A phenylalanine sits just after the opening methionine of the target, a vertebrate DNA-directed RNA polymerase subunit, in a site built mostly of strands. Facing it is a helical minibinder of 68 residues. All the structures and binding outcomes here come from computation, and none has been measured.

Target sequence: MFVLVEMRDTVRIPPWSFQRPLNEAVAEELNKKLANKVVYNVGLCICLYDITKLEDSYIFPGDGASHTKVHFRYVVFHPFLDEILLGKIKGCSAEGVHVSLGFFDDILIPPESLQQPAKFDEAEQVWVWEYETDEGTHDLYMDQGEEIRFRVTDEVFVDTSPSGPSADKEAPGTGAAAAPPAGAEDAAQQKESPYTLIGSVSEPGLGLLSWWNN

Starting binder: QPLSPSQRTFARLVIPEFRQQFELFREIGDYSPKVREQGRESYRMMRDMMPDNREAQEVRALIRREFQ

A model of the two together, with the target as the first chain:
């Protein structure tokens, strides 16, 4: 679930921090830039592990700040595929079950990866596993706050590069129709997570902990 | 000696989450051999990065018992 990633960056230290030990000032700036941020194709950055090299600093004319190229290692959340994780149900939507690890919330278990047969109760906004026995149907609800085991089946990184006034079209086939309203396009971009995990609970022993307690 | 902010985050978030995840990995008996070996390599790497404090030593000892 956690990995150590080697990184390089140039860190700007403002003049009012010049009297601090350089390692401490650099570490603070790295964490401001990276902590709780997603790096594309790398994962969710958690905290600095160590600084492995500080190159020579220099001060840009007119800026007054020092700039130092730094080699460092960062602790990153990046689970391997097929890893089984434990989280809590954050909620449900028509798109599936949303799960949280506390420090990371962009986890989706899509409807096809739930225990089958599954039904979405639109009134209660909850997914239900409708399992049958010889004596009838039993409904098992996937309630918010319940602990859930899931297998990581896929990951999605989204390039969050700023879009200009004419962002790239997201829907194919809009070339013949009128362009979508700018507000709709902005809203869609605001909902998009830079890093999403896709999970599955369809296998025995997965899903809510109460389902499989020995 | 006081912990740095990063060392504090490591101790308060990374170590507890990693410990919980390692216990889960041990409990699950039906990982494929390929996935189990990938997980063992990941946990060995994280073991070797654990700081020298009591909570990390407990995690390190737990991993040692499982893989030895």
């Amino acid at each position: 679930m956690f990995v150590l990633v080697e990184m390089r960056d140039t860190v700007r230290i403002p003049p009012w921090s010049f009297q601090r030990p350089l390692n401490e000032a650099v570490a603070e700036e790295l964490n401001k830039k990276l902590a709780n941020k997603v790096v594309y194709n790398v994962g969710l950055c958690i905290c600095l592990y160590d600084i492995t090299k500080l190159e020579d600093s220099y001060i840009f004319p007119g800026d007054g700040a020092s700039h130092t190229k730094v080699h460092f290692r960062y602790v990153v959340f990046h689970p391997f595929l097929d890893e089984i994780l434990l989280g809590k149900i954050k909620g449900c939507s028509a798109e599936g079950v949303h799960v949280s690890l506390g420090f990371f919330d962009d986890i989706l278990i899509p409807p096809e990866s739930l225990q089958q047969p599954a039904k979405f109760d639109e009134a209660e906004q909850v997914w239900v596993w409708e399992y049958e026995t010889d004596e009838g149907t039993h409904d098992l609800y996937m309630d918010q706050g319940e602990e859930i085991r899931f297998r990581v089946t896929d990951e999605v990184f989204v390039d969050t590069s700023p879009s200009g006034p004419s962002a790239d079209k997201e829907a194919p086939g809009t070339g013949a129709a009128a362009a979508p309203p700018a507000g709709a396009e902005d809203a869609a971009q605001q909902k998009e997570s830079p890093y999403t995990l896709i999970g599955s609970v369809s296998e025995p022993g997965l899903g809510l902990l109460s389902w499989w307690n020995n | 000696q006081p912990l740095s902010p990063s060392q504090r985050t490591f101790a308060r978030l990374v170590i507890p989450e990693f410990r919980q995840q390692f216990e889960l990995f041990r409990e699950i008996g039906d990982y494929s051999p390929k996935v189990r070996e990938q997980g063992r390599e990941s946990y060995r790497m994280m073991r070797d990065m654990m700081p020298d404090n009591r909570e990390a030593q407990e995690v390190r000892a737990l991993i040692r018992r499982e893989f030895q």

That phenylalanine is target F2. The binder's first helix runs from target N31 and C47, past F2, to I84 and R149, while its second helix lies near target V3, L4 and F80. Each trial alters the incumbent, the best binder so far.

Trial 1 combines F10->T and Q38->M. Binder F10 rests against target C47, Y49 and V75, and Q38, in the second helix, against target F80. In silico, affinity falls far below the incumbent's, and the variant cannot be placed reliably. Threonine is probably too small to replace the ring on that largely nonpolar patch, though Q38->M may share the blame.

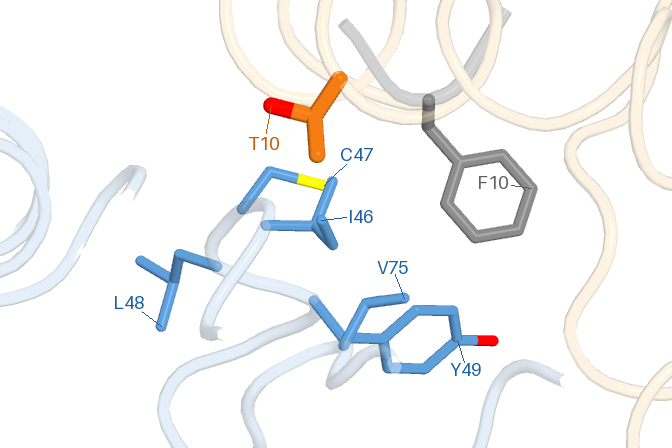
F10->T laid onto the earlier pose near target C47, Y49 and V75, with the old side chain gray, the new one orange and target residues blue. Only one of the repeated predictions is pictured each time, with dashes for its possible hydrogen bonds; the description keeps to bonds found in a majority of the models.

Trial 2 makes S6->M, F10->L and I28->L in the first helix. S6 hydrogen-bonds to target N31 and touches L48, F10 covers the patch around target V75, and I28 meets target I84. The binder is predicted to bind much worse, with no dependable pose. Leucine may preserve the greasiness of F10 without its shape, but the three effects cannot be separated.

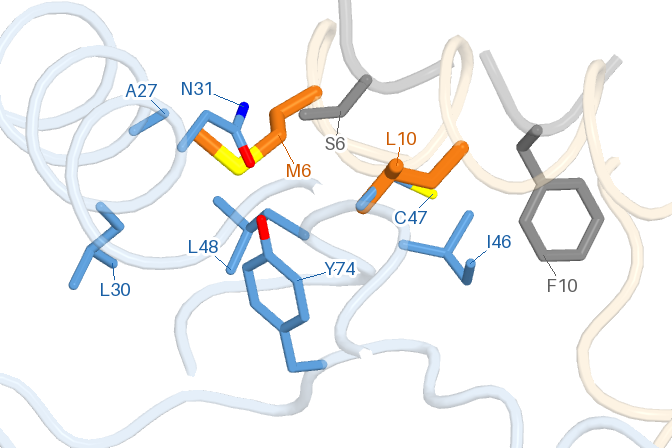
S6->M and F10->L laid onto the earlier pose near target N31, C47 and L48.

Trial 3 pairs S6->I, at the hydrogen bond to target N31, with L24->I, where the leucine lies against target I84, L85 and R149. What follows for modelled binding is impairment. I6 trades the hydrogen bond for contact with target A27 and Y49, keeping L48. I24 keeps target R149 but moves to L86 and L209, and binder Q21 loses its bond to target E83. Isoleucine branches close to the backbone, which may suit these helical positions poorly.

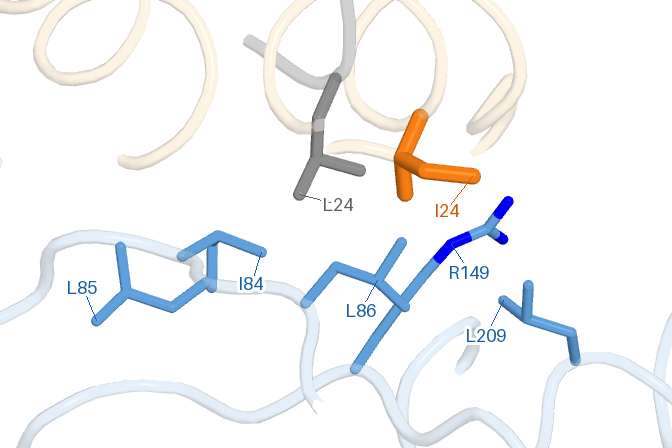
L24->I beside target I84, L85, L86, R149 and L209.

Trial 4 tries V14->Y and Q21->I. V14 nestles against target F2 and V75, while Q21 touches target M1 and hydrogen-bonds to E83 and the backbone of I84. In terms of predicted binding, this is a long step backward, and the pose is uncertain. Tyrosine may crowd a valine-sized space, and isoleucine cannot make the glutamine's hydrogen bonds.

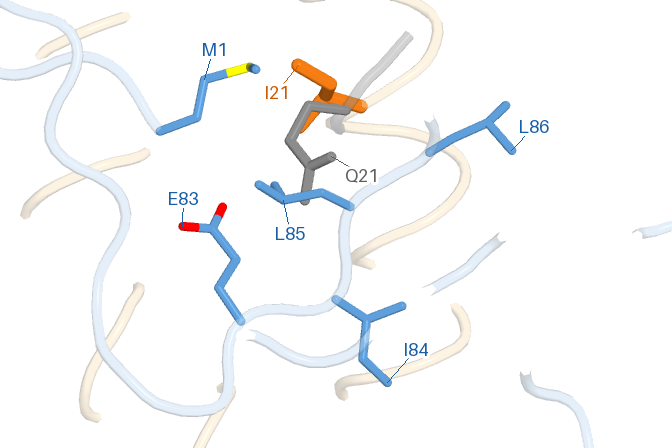
Q21->I laid onto the earlier pose near target M1, E83 and I84.

Trial 5 introduces S6->L and R44->L. S6 has its contacts with target N31 and L48, whereas R44, in the second helix, has no lasting partner on the target. The binder is now expected to bind more readily, and this variant becomes the incumbent. L6 keeps target L48 without the hydrogen bond, and L44 stays clear of the target. Binder F18 picks up target F2, and L13 shifts from target F103 to I46. The helix may be better seated, but the contacts do not say which substitution is responsible.

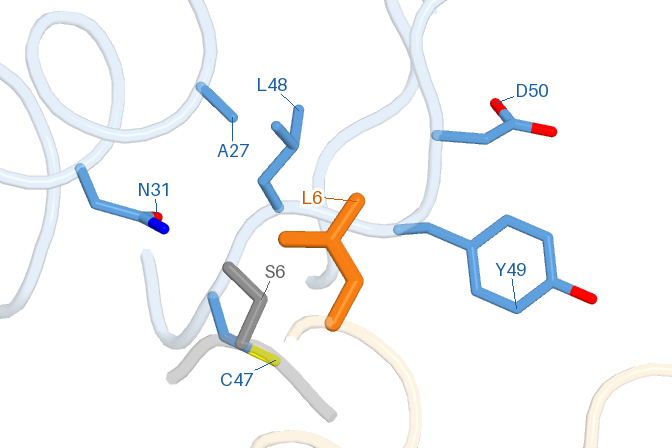
S6->L beside target N31, L48 and Y49.

Trial 6 makes L6->V, L24->R and Q38->E. L6 touches target L48, L24 lies across target I84, L85, L86 and R149, and Q38 meets target F80. Computed affinity drops steeply, and no reliable pose emerges. Arginine at 24 is a plausible culprit, since it would bring positive charge to a nonpolar patch beside target R149, but it is not tested alone.

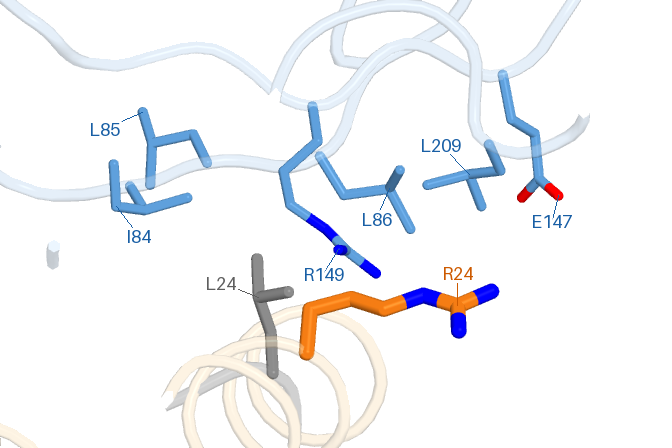
L24->R near target I84, L85, L86 and R149.

Trial 7 pairs E17->A with A61->E. E17 lies against the rings of target F2 and F103, while A61, in the third helix, has no steady target contact. The pair is predicted to make binding much worse. A17 reaches only target M1, and E61 finds no partner. Binder F10 loses target Y49, and V14 loses target V75. The glutamate's methylene groups probably provide a surface for those rings that alanine lacks, although A61->E could also affect the fold.

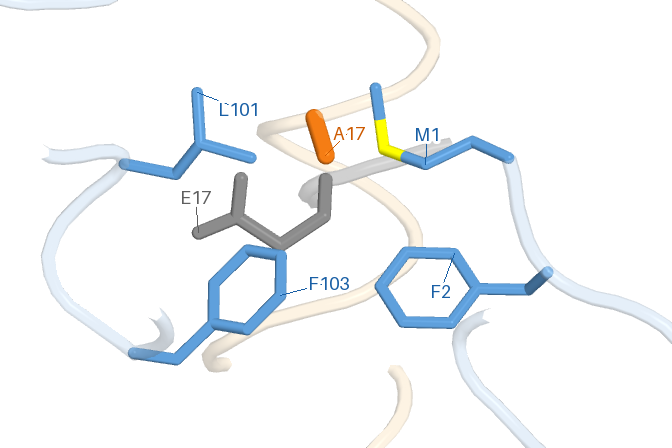
E17->A beside target M1, F2 and F103.

Trial 8 combines F18->N, E27->H and M46->D. F18 and M46 both touch target F2, and E27 forms a salt bridge with target R149. The modelled consequence is severe impairment, with no trustworthy placement. Surrounding target F2 with an amide and a carboxylate in place of nonpolar groups is likely costly, and the salt bridge would go as well.

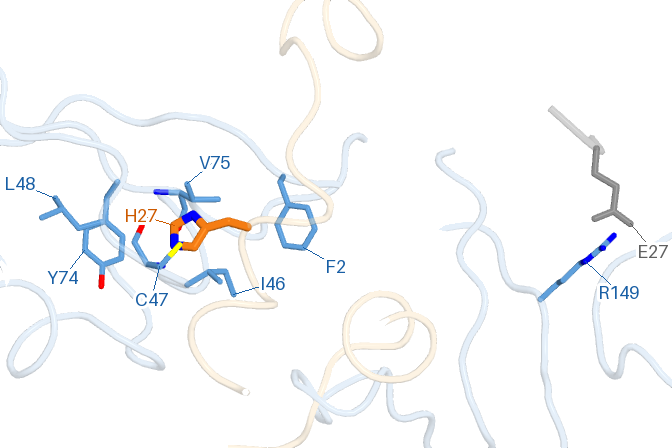
E27->H laid onto the earlier pose, with target residues including F2, V75 and R149.

Trial 9 joins E17->A, beside target F2 and F103, to Y43->H, whose tyrosine hydrogen-bonds to target E83. For predicted binding this is a large step down from the incumbent, and the pose is unresolved. Histidine may be too short to reach target E83. Still, E17->A has now fared badly with two different companions, which points toward a need for length at 17.

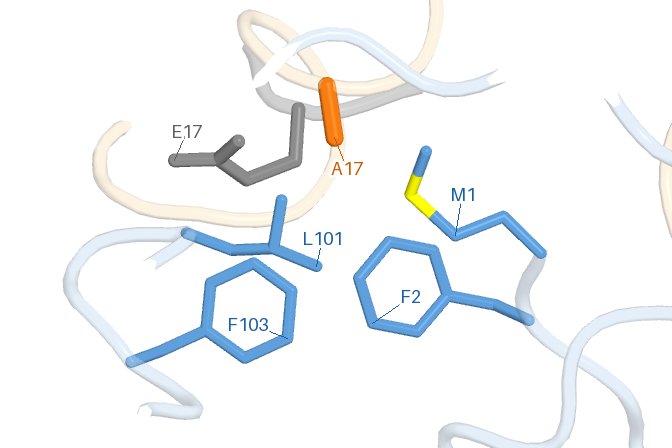
E17->A near target F2, L101 and F103.

Trial 10 makes V14->A and Y31->I. V14 touches target F2 and V75, and Y31, in the loop after the first helix, leans on target I84 and hydrogen-bonds to its backbone. The binder is expected to bind far less readily, and it has no convincing pose. Alanine may leave a gap beside target F2, while isoleucine lacks the tyrosine's ring and hydroxyl.

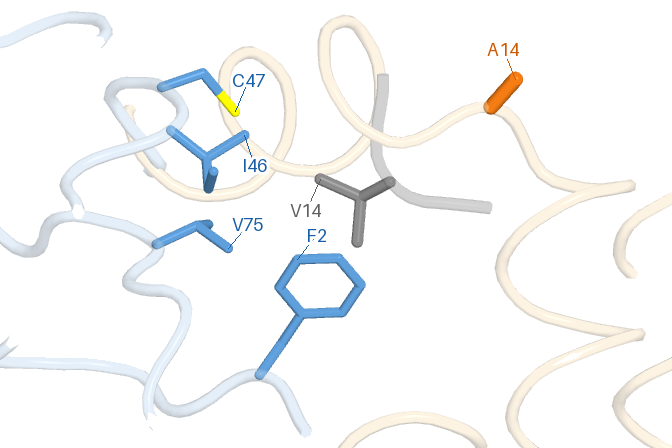
V14->A laid onto the earlier pose near target F2 and V75.

Trial 11 brings in T9->E and L24->E. T9 touches target C47, and L24 covers the stretch from target I84 to L86, along with R149. In silico, affinity declines sharply. The pose shifts, E9 makes no steady contact, and binder F10 slides from target Y49 and V75 toward F2. E24 forms a salt bridge with target R149 and keeps L86, but gives up I84 and L85. The new charge pair apparently cannot repay the packing lost at both ends of the helix.

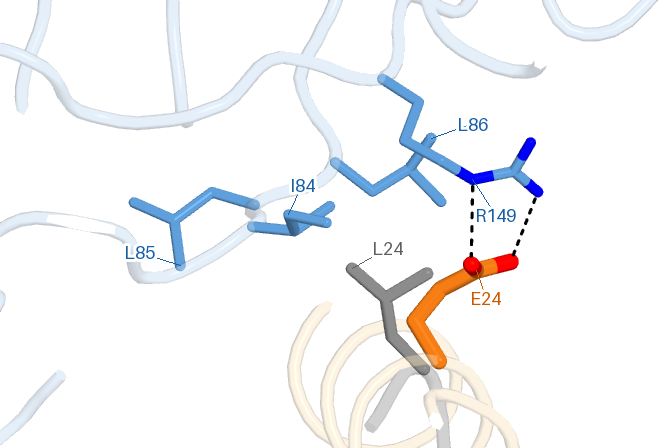
L24->E beside target I84, L85, L86 and R149.

Trial 12 makes E17->Q, G39->A and S42->A. E17 lies on target F2 and F103. In the second helix, G39 grazes target F80, and S42 grazes target M1, F2 and F80. The set is predicted to improve binding, and it is carried forward. Q17 keeps both rings, neither alanine has a steady target contact, and binder Y31 loses its bond to the target I84 backbone. The contacts do not explain the gain. Glutamine may help by keeping the length without the charge, or the alanines by stabilizing their helix.

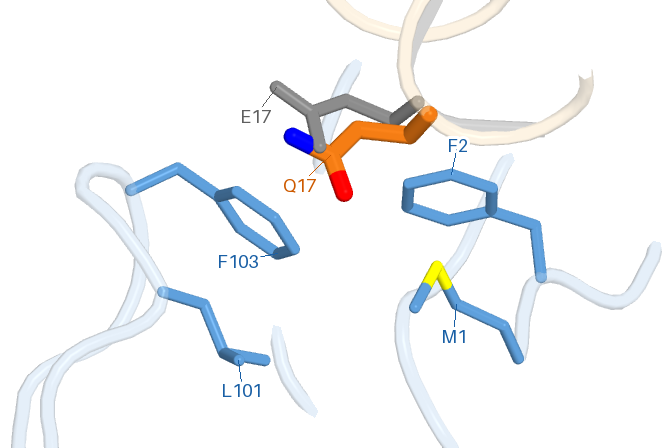
E17->Q beside target F2 and F103.

Trial 13 pairs L6->S with M46->A. L6 touches target L48, and M46 has no steady target contact in this incumbent. What follows in the model is a heavy loss of binding. S6 recovers the hydrogen bond to target N31, and A46 makes no contact, so the interface offers little explanation. The methionine may support the binder's own helical packing.

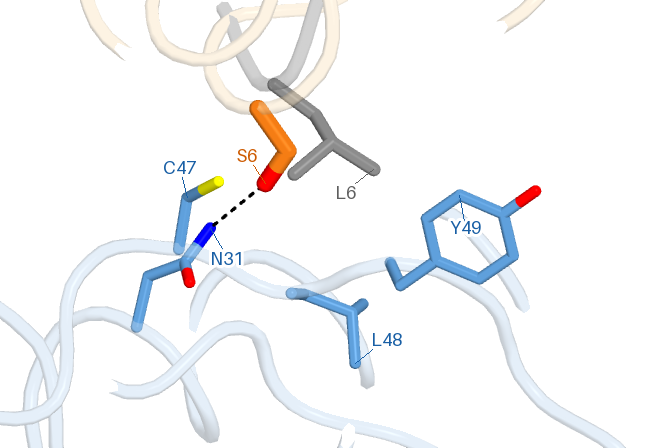
L6->S beside target N31 and L48.

Trial 14 pairs L6->S, again next to target L48, with E41->L, where the glutamate only brushes target F2, V3 and L4. Predicted binding improves, giving a new incumbent. S6 hydrogen-bonds to target N31 and the backbone of L48, whose contact it keeps. L41 settles against target V3 and L4, while binder M45 gains target V75 and D48 gains target Y49. Leucine plausibly suits that nonpolar strand better than a carboxylate does. Since both this trial and the previous one restore the serine, M46->A becomes the likelier cause of the earlier loss.

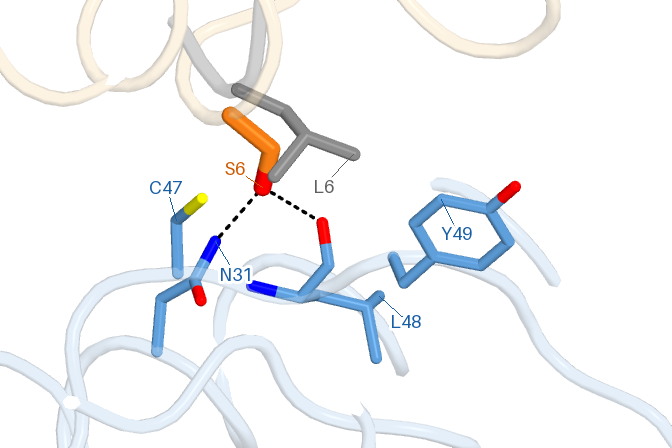
L6->S with target N31, C47, L48 and Y49.

Trial 15 tries V35->A and Q38->E. V35 skims target F80, while Q38 touches that ring and hydrogen-bonds to the backbone of target M1. The binder is expected to bind about as before, and the incumbent stays. A35 still skims the ring. E38 keeps the backbone bond and rests against target M1, but sits near the like charge of target E83. Small gains and costs may cancel.

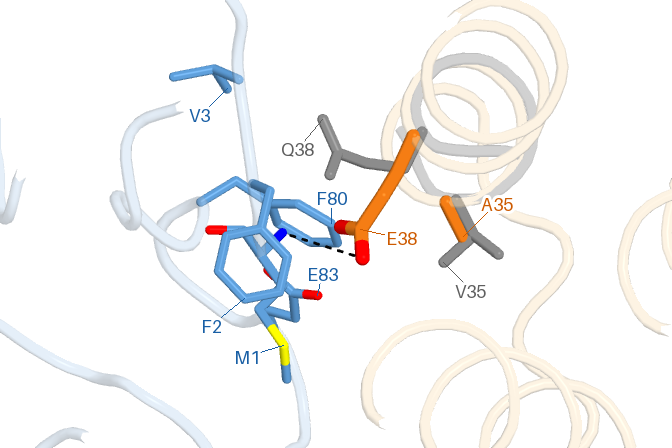
Q38->E and V35->A near target M1, F80 and E83.

Trial 16 makes F25->Y and Q68->L. F25 lies against target E83, and Q68, at the binder's C terminus, has no steady partner. Computed affinity is on par with the incumbent's, so neither is kept. Y25 adds a hydrogen bond to target E83 as binder Q21 loses its own, which looks like an even exchange. L68 remains out of contact.

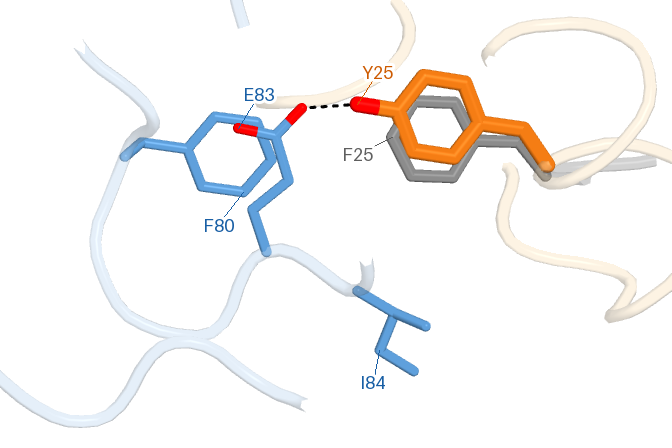
F25->Y beside target F80, E83 and I84.

Trial 17 combines E27->D and K34->H. E27 makes the salt bridge to target R149, and K34, in the second helix, touches target F80. The pair is predicted to make no real difference, and the incumbent stands. H34 keeps the ring contact, while the shorter D27 loses the salt bridge, suggesting that this charge pair contributes little.

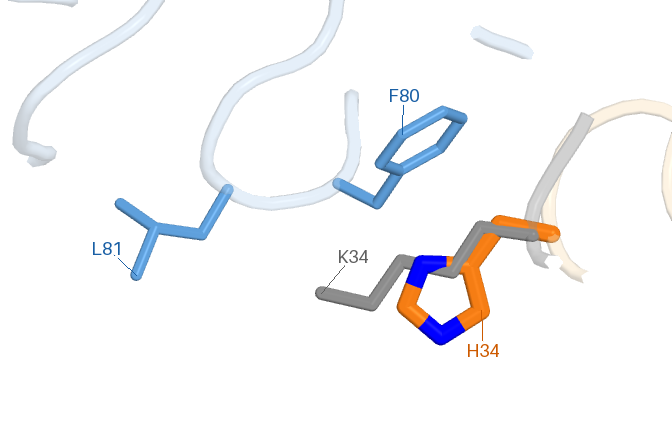
K34->H beside target F80 and L81.

The best design overall is the one from trial 14, predicted to bind far better than the start and with a confidently modelled interface. It carries E17->Q, G39->A, E41->L, S42->A and R44->L, with position 6 back at serine.

Final binder: QPLSPSQRTFARLVIPQFRQQFELFREIGDYSPKVREQARLAYLMMRDMMPDNREAQEVRALIRREFQ

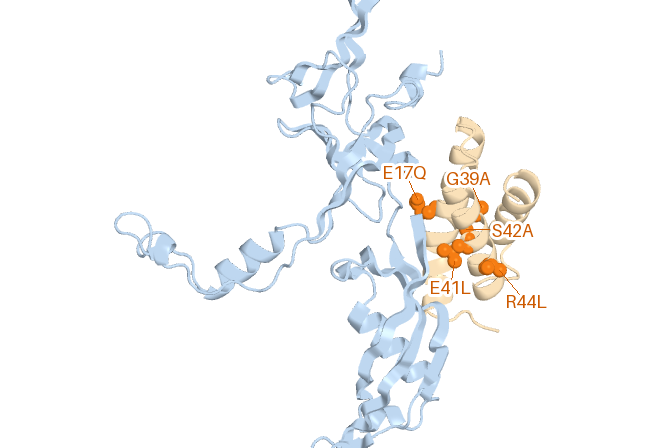
The final complex, with the target pale blue, the binder pale orange and side chains that differ from the start as orange spheres.

The predictions favor a binder that covers this target's nonpolar patches with well-fitted side chains, though every trial changes several positions and the individual assignments are inferences. Along the first helix, they favor an aromatic ring at 10 against target C47 and V75, and a compact valine at 14 and a phenylalanine at 18 against target F2. Position 17 appears to need a long side chain such as glutamine over target F2 and F103, and 24 a leucine on target I84 and L85. In the second helix, leucine at 41 and methionine at 45 cover target V3, L4, Y49 and V75, with helix-friendly alanines at 39 and 42.

The favored polar contacts come from glutamine at 21, bonding to target E83 and the I84 backbone, and serine at 6, bonding to target N31 and the L48 backbone, although leucine also serves at 6. Binder positions 25, 27, 34, 35, 38 and 68 tolerate some variation. The predictions argue against shrinking 10, 17 or 46, resizing 14, putting charge at 24, or giving up nonpolar packing to gain a salt bridge with target R149.